Side-chain preferences of a nanobody designed against a Streptomyces quinone-forming monooxygenase

The target, a quinone-forming monooxygenase from Streptomyces, has the sequence: MSGGHMVTMINQMLLHGDESRFLAVLEEICAHMRAQPGFLSLRLHRSPDHPERWAMLADWSDAAAHRAAASAPGIRPAFARLRAEAHTAPQVYAPVPTPGAPAGDSLA

The starting design is a 116-residue nanobody: QLQLVESGGGLVQAGGSMRLSCAASGSISSDLMGWHRQAPGKQRELVAAIIGGETFYDDSVKGRFTISRDNTKNTVYLQMNSLKVEDTAVYYCARTVVRDRFKRYWGQGTQVTVSS

Co-folded model of the target and the binder:
């Protein structure tokens, strides 16, 4: 593992509402997250066979940075608007070595 | 124009059970069907959804509520068990037509009141 305790947030979402409003509020949330201390990256995916299924992945320098960003009072209304369009299930994960990966591969 | 008609709401004691039904005027076999609820002064929120053979539940109702669908009758059900006063709300059936850009249709709602 690298010297920090990077985490990845994975939010699996089920779109049940309006796609345009969903994407607009996601854009707002992404802009907020990119501006937060400890933010590293984010990426959005959509299932090719199940267009109602979406996933947001975001890397953070540590779990506390993600927690602070996600609980900021200024973003709370956007999360409420997101939940009006989609069921969300955010979870935070720490990295684990991939089985079979060479020791020290990315740790130099 | 597809219509959704809810039934089955009413008054129930805490700990009790109730089943809501939502009859659609046309085929729902390819649609995302959902039950939403709105308590006074609160935002309408998804309670449960079903698409294909998969179901999704809000954490507040998981293990207590069950959504199901009968495609031959174009009807969606919400079985609500172990009801709590906090479940008191107007419950709305919703149809989302995924193939038509997620166009969403609402029923008129049915009141569920859970008494202590």

The site centres on two target loops, H16 to D18 and P51 to E52, flanked by strand residues such as L14, L15 and R53 and helical residues such as E19 and E85. In the starting design, the nanobody's CDR3 meets both loops, CDR1 lies against target L14, H16 and E52, and CDR2 reaches target L14, E52 and R53. From the framework, L46 touches target H16 and Q43 hydrogen-bonds to the backbone of target A80.

Residues are numbered sequentially along each chain, without an antibody numbering scheme, and belong to the nanobody unless assigned to the target. All structures are computed, and every effect comes from comparing predicted interfaces rather than from measurement. Each mutant is made from, and judged against, the best design so far, called the reference.

1. The F102L mutant is predicted to bind the target less avidly than the reference. In CDR3, F102 rests against target L15, P51 and E52. Leucine keeps the nonpolar character but replaces the flat ring with a forked chain. The mutant cannot be placed on the target with confidence, so the cause of the loss remains open.

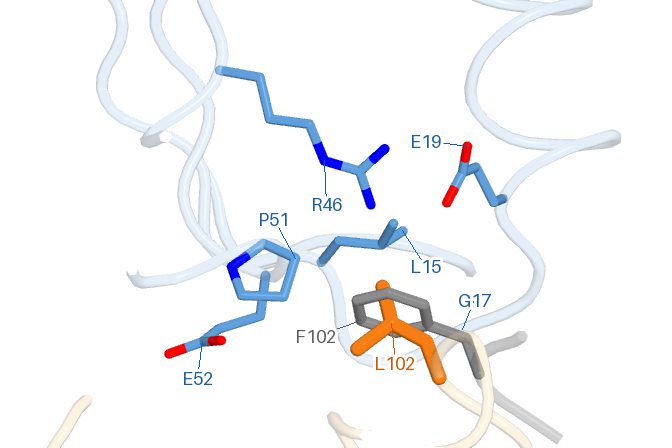
F102L beside target L15, P51 and E52, with the old side chain in gray, the new one in orange and target residues in blue. These views use one predicted model apiece and draw its polar contacts as dashes; only those that persist from model to model count as bonds in the text.

2. Consider next A49E with Y57N, a pair predicted to hurt binding. Both CDR2 residues are marginal to the interface, A49 grazing target L14 and Y57 grazing target H87, and the mutant yields no reliable complex. A larger, charged side chain may be unwelcome near the target's leucine, but such faint contacts explain little.

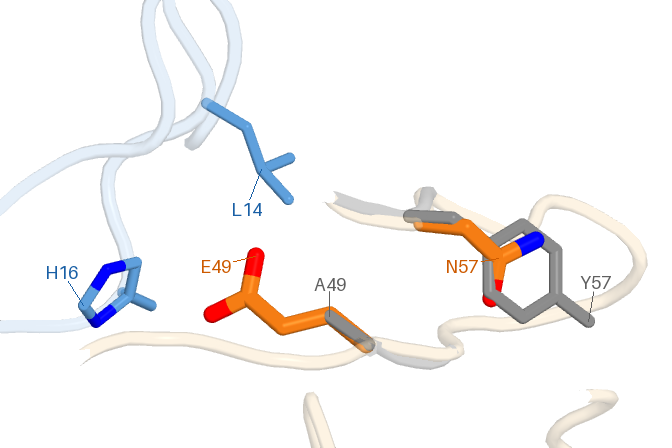
A49E and Y57N, laid onto the reference pose, with target L14 and H16.

3. On the computed evidence, I51V with F102I is a large gain for binding. In CDR2, V51 retains the contact with target E52. I102 keeps target L15 and E52 and gives up target P51, while its backbone now hydrogen-bonds to both the backbone and the side chain of target E19. Elsewhere, V98 comes against target E52, and the R104 backbone bonds to target D18. The β-branched isoleucine may settle CDR3 into a shape suited to main-chain pairing, although neither mutation is tested alone. Both are carried forward in the new reference.

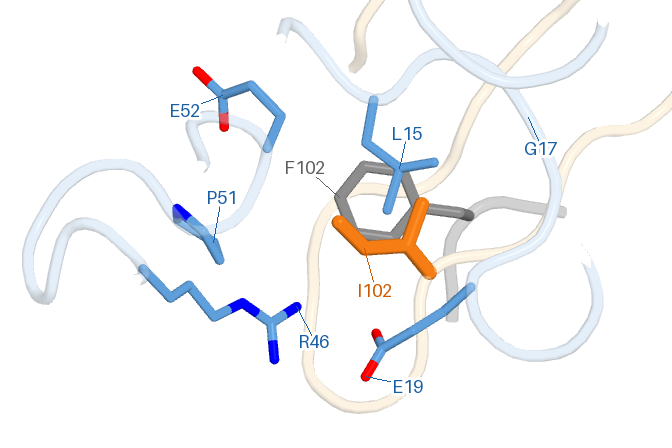
F102I among target L15, E19, P51 and E52.

4. The combination of E54D and V98D seems, in the prediction, to hurt binding severely. In the reference, E54 of CDR2 forms a salt bridge with target R53, and V98 of CDR3 lies against target E52. The mutant's binding mode is unresolved. The shorter D54 may struggle to reach the arginine, while D98 would bring a negative charge up to a glutamate.

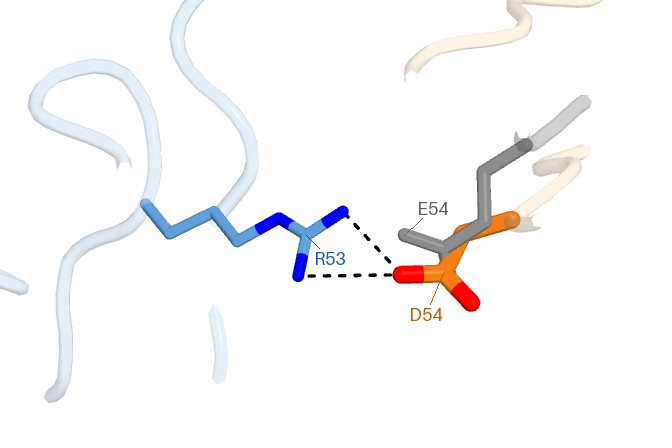
E54D with target R53.

5. The nanobody bearing R101L and R104Q falls far below the reference in predicted binding. R101 only brushes target E19, but its CDR3 neighbour R104 is extensively engaged. It lies along target H16 and G17, hydrogen-bonds to target H16 and the A84 backbone, and forms a salt bridge with target E85, despite the like charge of target R21 nearby. No dependable pose emerges for the mutant. Glutamine's lack of charge is a plausible cause, though R101L may contribute.

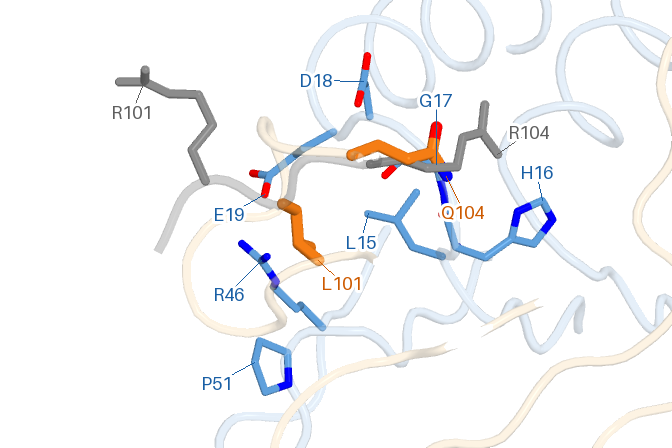
R104Q and R101L, superposed on the reference pose, with target H16, G17, D18 and E19.

6. For V98L, the computed verdict is better binding. Leucine sits against target E52 as valine does, and I102 exchanges its contact with target E52 for one with target P51. The longer side chain may fill the space beside this target loop more fully without adding charge, letting I102 shift toward the nonpolar proline ring. V98L joins I51V and F102I in the reference.

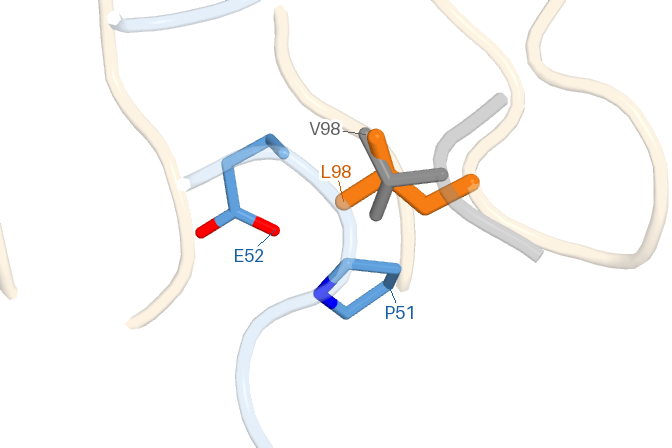
V98L next to target P51 and E52.

7. The K103I and R104I double mutant is expected to bind far less avidly than the reference. K103 forms a salt bridge with target D18, as R104 does with target E85. Isoleucine offers neither a charge nor a side-chain hydrogen bond, so both acidic groups would presumably lose their partners. The mutant's placement is uncertain, and the two effects cannot be separated.

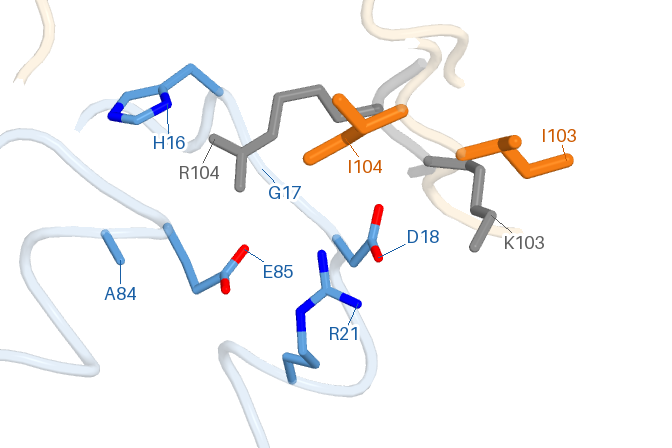
R104I and K103I, laid onto the reference pose, with target H16, D18 and E85.

8. Turning to L98I with R104L, the prediction is that binding suffers greatly. L98I changes the branching of the side chain that meets target E52, while R104L removes the guanidinium group that engages target H16, A84 and E85. The latter is the larger chemical change and the likelier cause, but no trustworthy structure is available to confirm it.

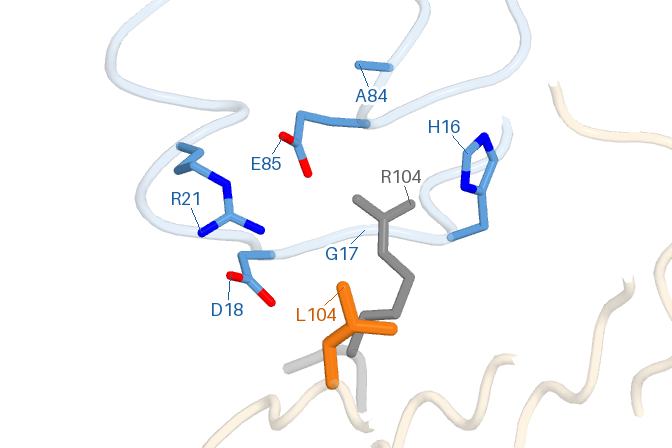
R104L, overlaid on the reference pose, with target H16, A84 and E85.

9. As modelled, F56N amounts to a large loss for binding. In the reference, this CDR2 phenylalanine covers target L14 and H87, both in strands, whereas the mutant finds no well-defined position. Asparagine is smaller and polar, and probably cannot replace the ring's broad nonpolar surface. Because the mutation stands alone, the loss can be assigned to position 56.

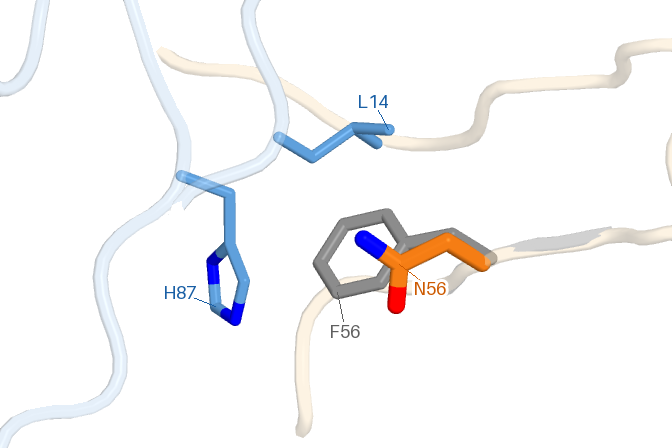
F56N, laid onto the reference pose, with target L14 and H87.

10. F56Y together with I102F appears to weaken predicted binding sharply. Tyrosine adds a hydroxyl to the ring facing target L14 and H87. Phenylalanine returns where I102 touches target L15 and P51 and pairs through its backbone with target E19. The hydroxyl may fit poorly, or the bulkier F102 may disturb that pairing, but the modelled complex is too uncertain to decide.

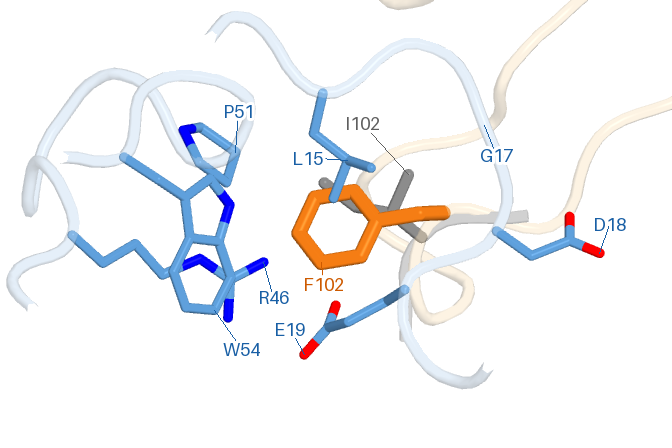
I102F, superposed on the reference pose, with target L15, E19 and P51.

11. The nanobody carrying R101N greatly underperforms the reference in the prediction. In the current reference, R101 lies against target E19, while the mutant has no convincing bound arrangement. A long, positive side chain plausibly suits this acidic stretch better than a short, neutral one, although no salt bridge is modelled. The result also cautions against blaming R104Q alone for the fifth mutant.

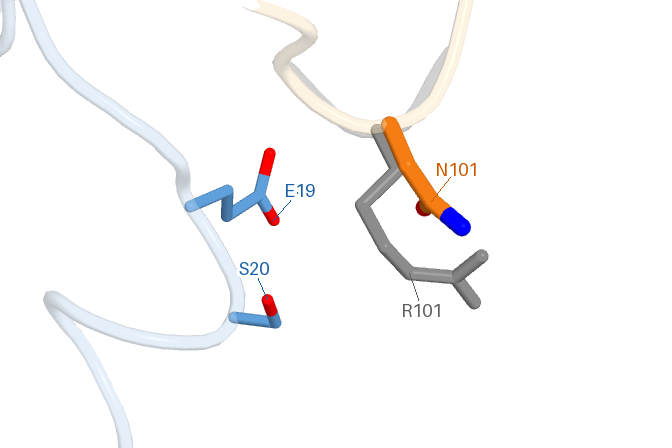
R101N, overlaid on the reference pose, with target E19 and S20.

12. For D100N, the computed verdict is essentially no difference. Aspartate and asparagine alike make only glancing contact with target E19, which suggests that the charge at this CDR3 position matters little. The reference keeps D100.

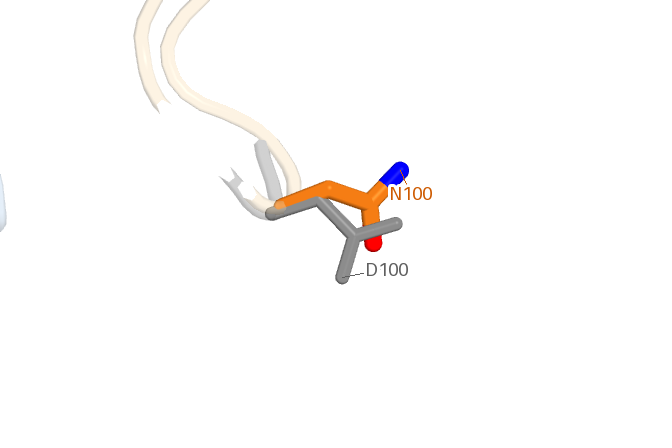
D100N, with no target residue close enough to be drawn.

13. The K103H and R104D mutant should, by prediction, bind much less avidly than the reference. Histidine is shorter than lysine and mostly neutral, making it a doubtful partner for target D18. Aspartate reverses the charge facing target E85. Both salt bridges are probably lost, though the mutant's own contacts cannot be established.

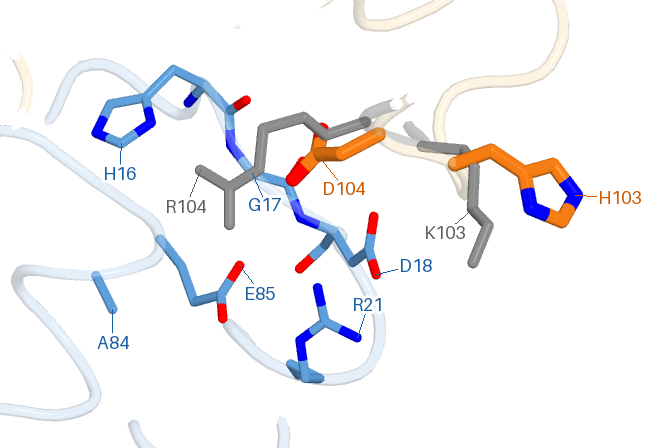
R104D and K103H, laid onto the reference pose, with target D18, R21 and E85.

14. Take now E54Q with K103Y, which is predicted to hurt binding badly. Glutamine preserves the length of E54 but not the charge that pairs with target R53, and tyrosine removes the charge that pairs with target D18. No clear binding mode results. Hydrogen-bonding ability alone seems insufficient at one or both positions.

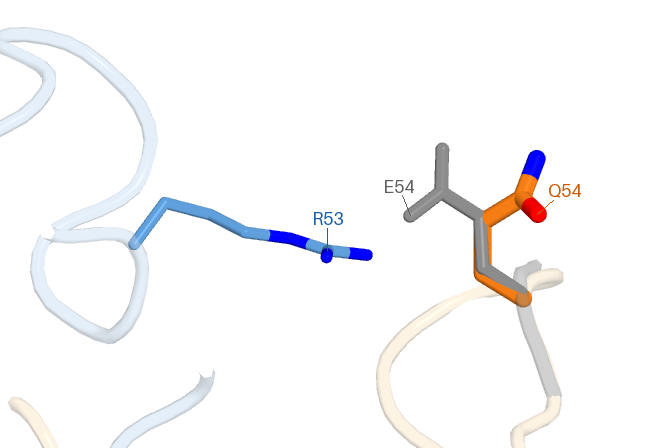
E54Q, superposed on the reference pose, with target R53.

15. By the calculation, E54Q with T96Q is a major loss for binding. The charge opposite target R53 is again removed. In CDR3, T96 sits against target H16 and hydrogen-bonds to its backbone, a close fit that the longer glutamine may overshoot. The mutant is not placed reliably, and either mutation could be responsible.

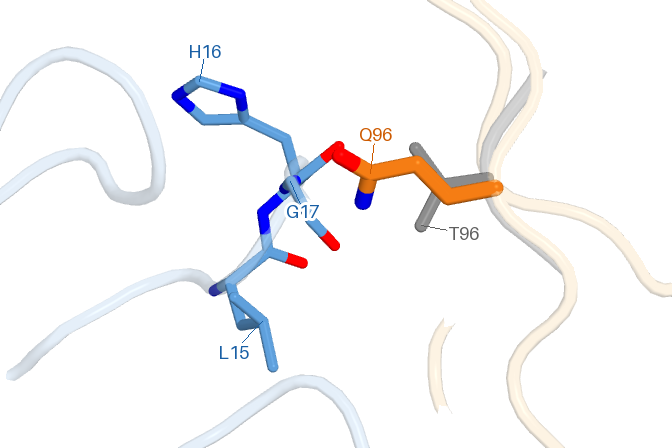
T96Q, overlaid on the reference pose, with target L15, H16 and G17.

16. L32R combined with I102F seems strongly detrimental to modelled binding. In CDR1, L32 nestles among target L14, H16 and E52. Arginine could in principle pair with the glutamate, but its length and charge may disrupt that packing. With no credible pose, and with I102F possibly disturbing the bonds to target E19, the share due to L32R is unknown.

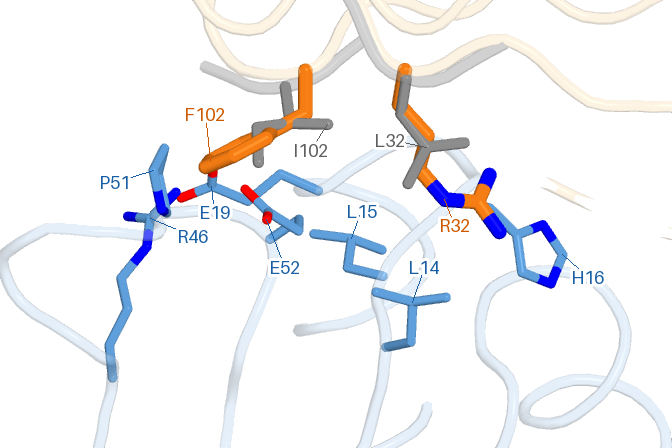
I102F and L32R, laid onto the reference pose, with target L14, H16, E19 and E52.

17. The nanobody with T96P and I102F performs far worse than the reference in the prediction. Proline lacks threonine's hydroxyl and constrains the main chain, so it would probably forfeit the hydrogen bond to the backbone of target H16. I102F again adds bulk beside target L15 and P51. The mutant's contacts remain undetermined, as does the contribution of each change.

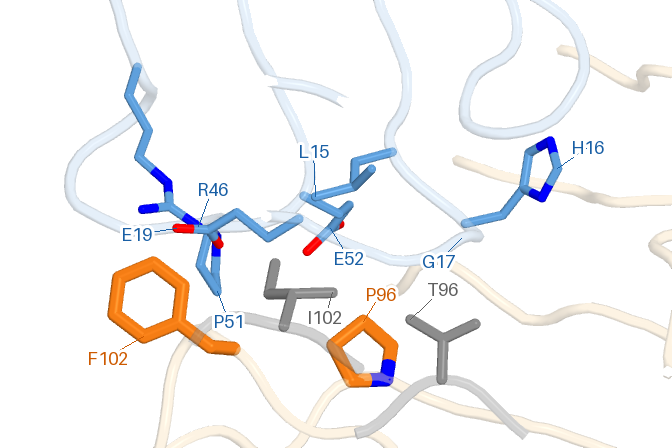
I102F and T96P with target L15, H16, E19 and P51.

The highest-ranked design is the sixth mutant, which carries I51V, V98L and F102I. Its interface is confidently modelled, and it is predicted to bind far better than the starting design.

Its sequence is: QLQLVESGGGLVQAGGSMRLSCAASGSISSDLMGWHRQAPGKQRELVAAIVGGETFYDDSVKGRFTISRDNTKNTVYLQMNSLKVEDTAVYYCARTVLRDRIKRYWGQGTQVTVSS

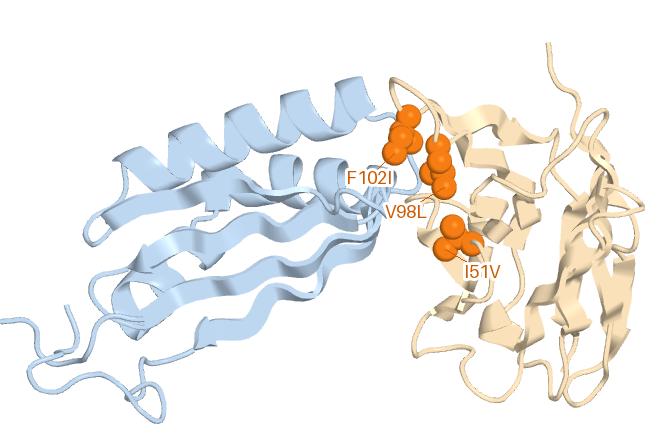
The whole final complex, with the target in pale blue, the nanobody in pale orange and the side chains that differ from the start as orange spheres.

Against this target, the predictions favor a CDR3 that follows target residues L15 to E19 with backbone hydrogen bonds and complementary charge. R101 meets target E19, K103 pairs with target D18, and R104 links target H16 to target E85, while E54 in CDR2 answers target R53. Nonpolar packing surrounds these polar contacts, with the F56 ring on target L14 and H87, L32 among target L14, H16 and E52, L98 on target E52, and I102 on target L15 and P51. The small, polar T96 joins framework H36 and L46 around target H16. Shape seems to matter at position 102, where isoleucine, introduced alongside V51, belongs to the best designs, whereas leucine ranks below phenylalanine. Position 100 accepts aspartate or asparagine.

The predictions most directly disfavor asparagine at 56 or 101 and leucine at 102, each tested alone. Paired mutations argue, less conclusively, against removing the positive charges at 103 and 104, shortening or neutralizing E54, placing a charge at 32, 49 or 98, replacing T96, or restoring phenylalanine at 102.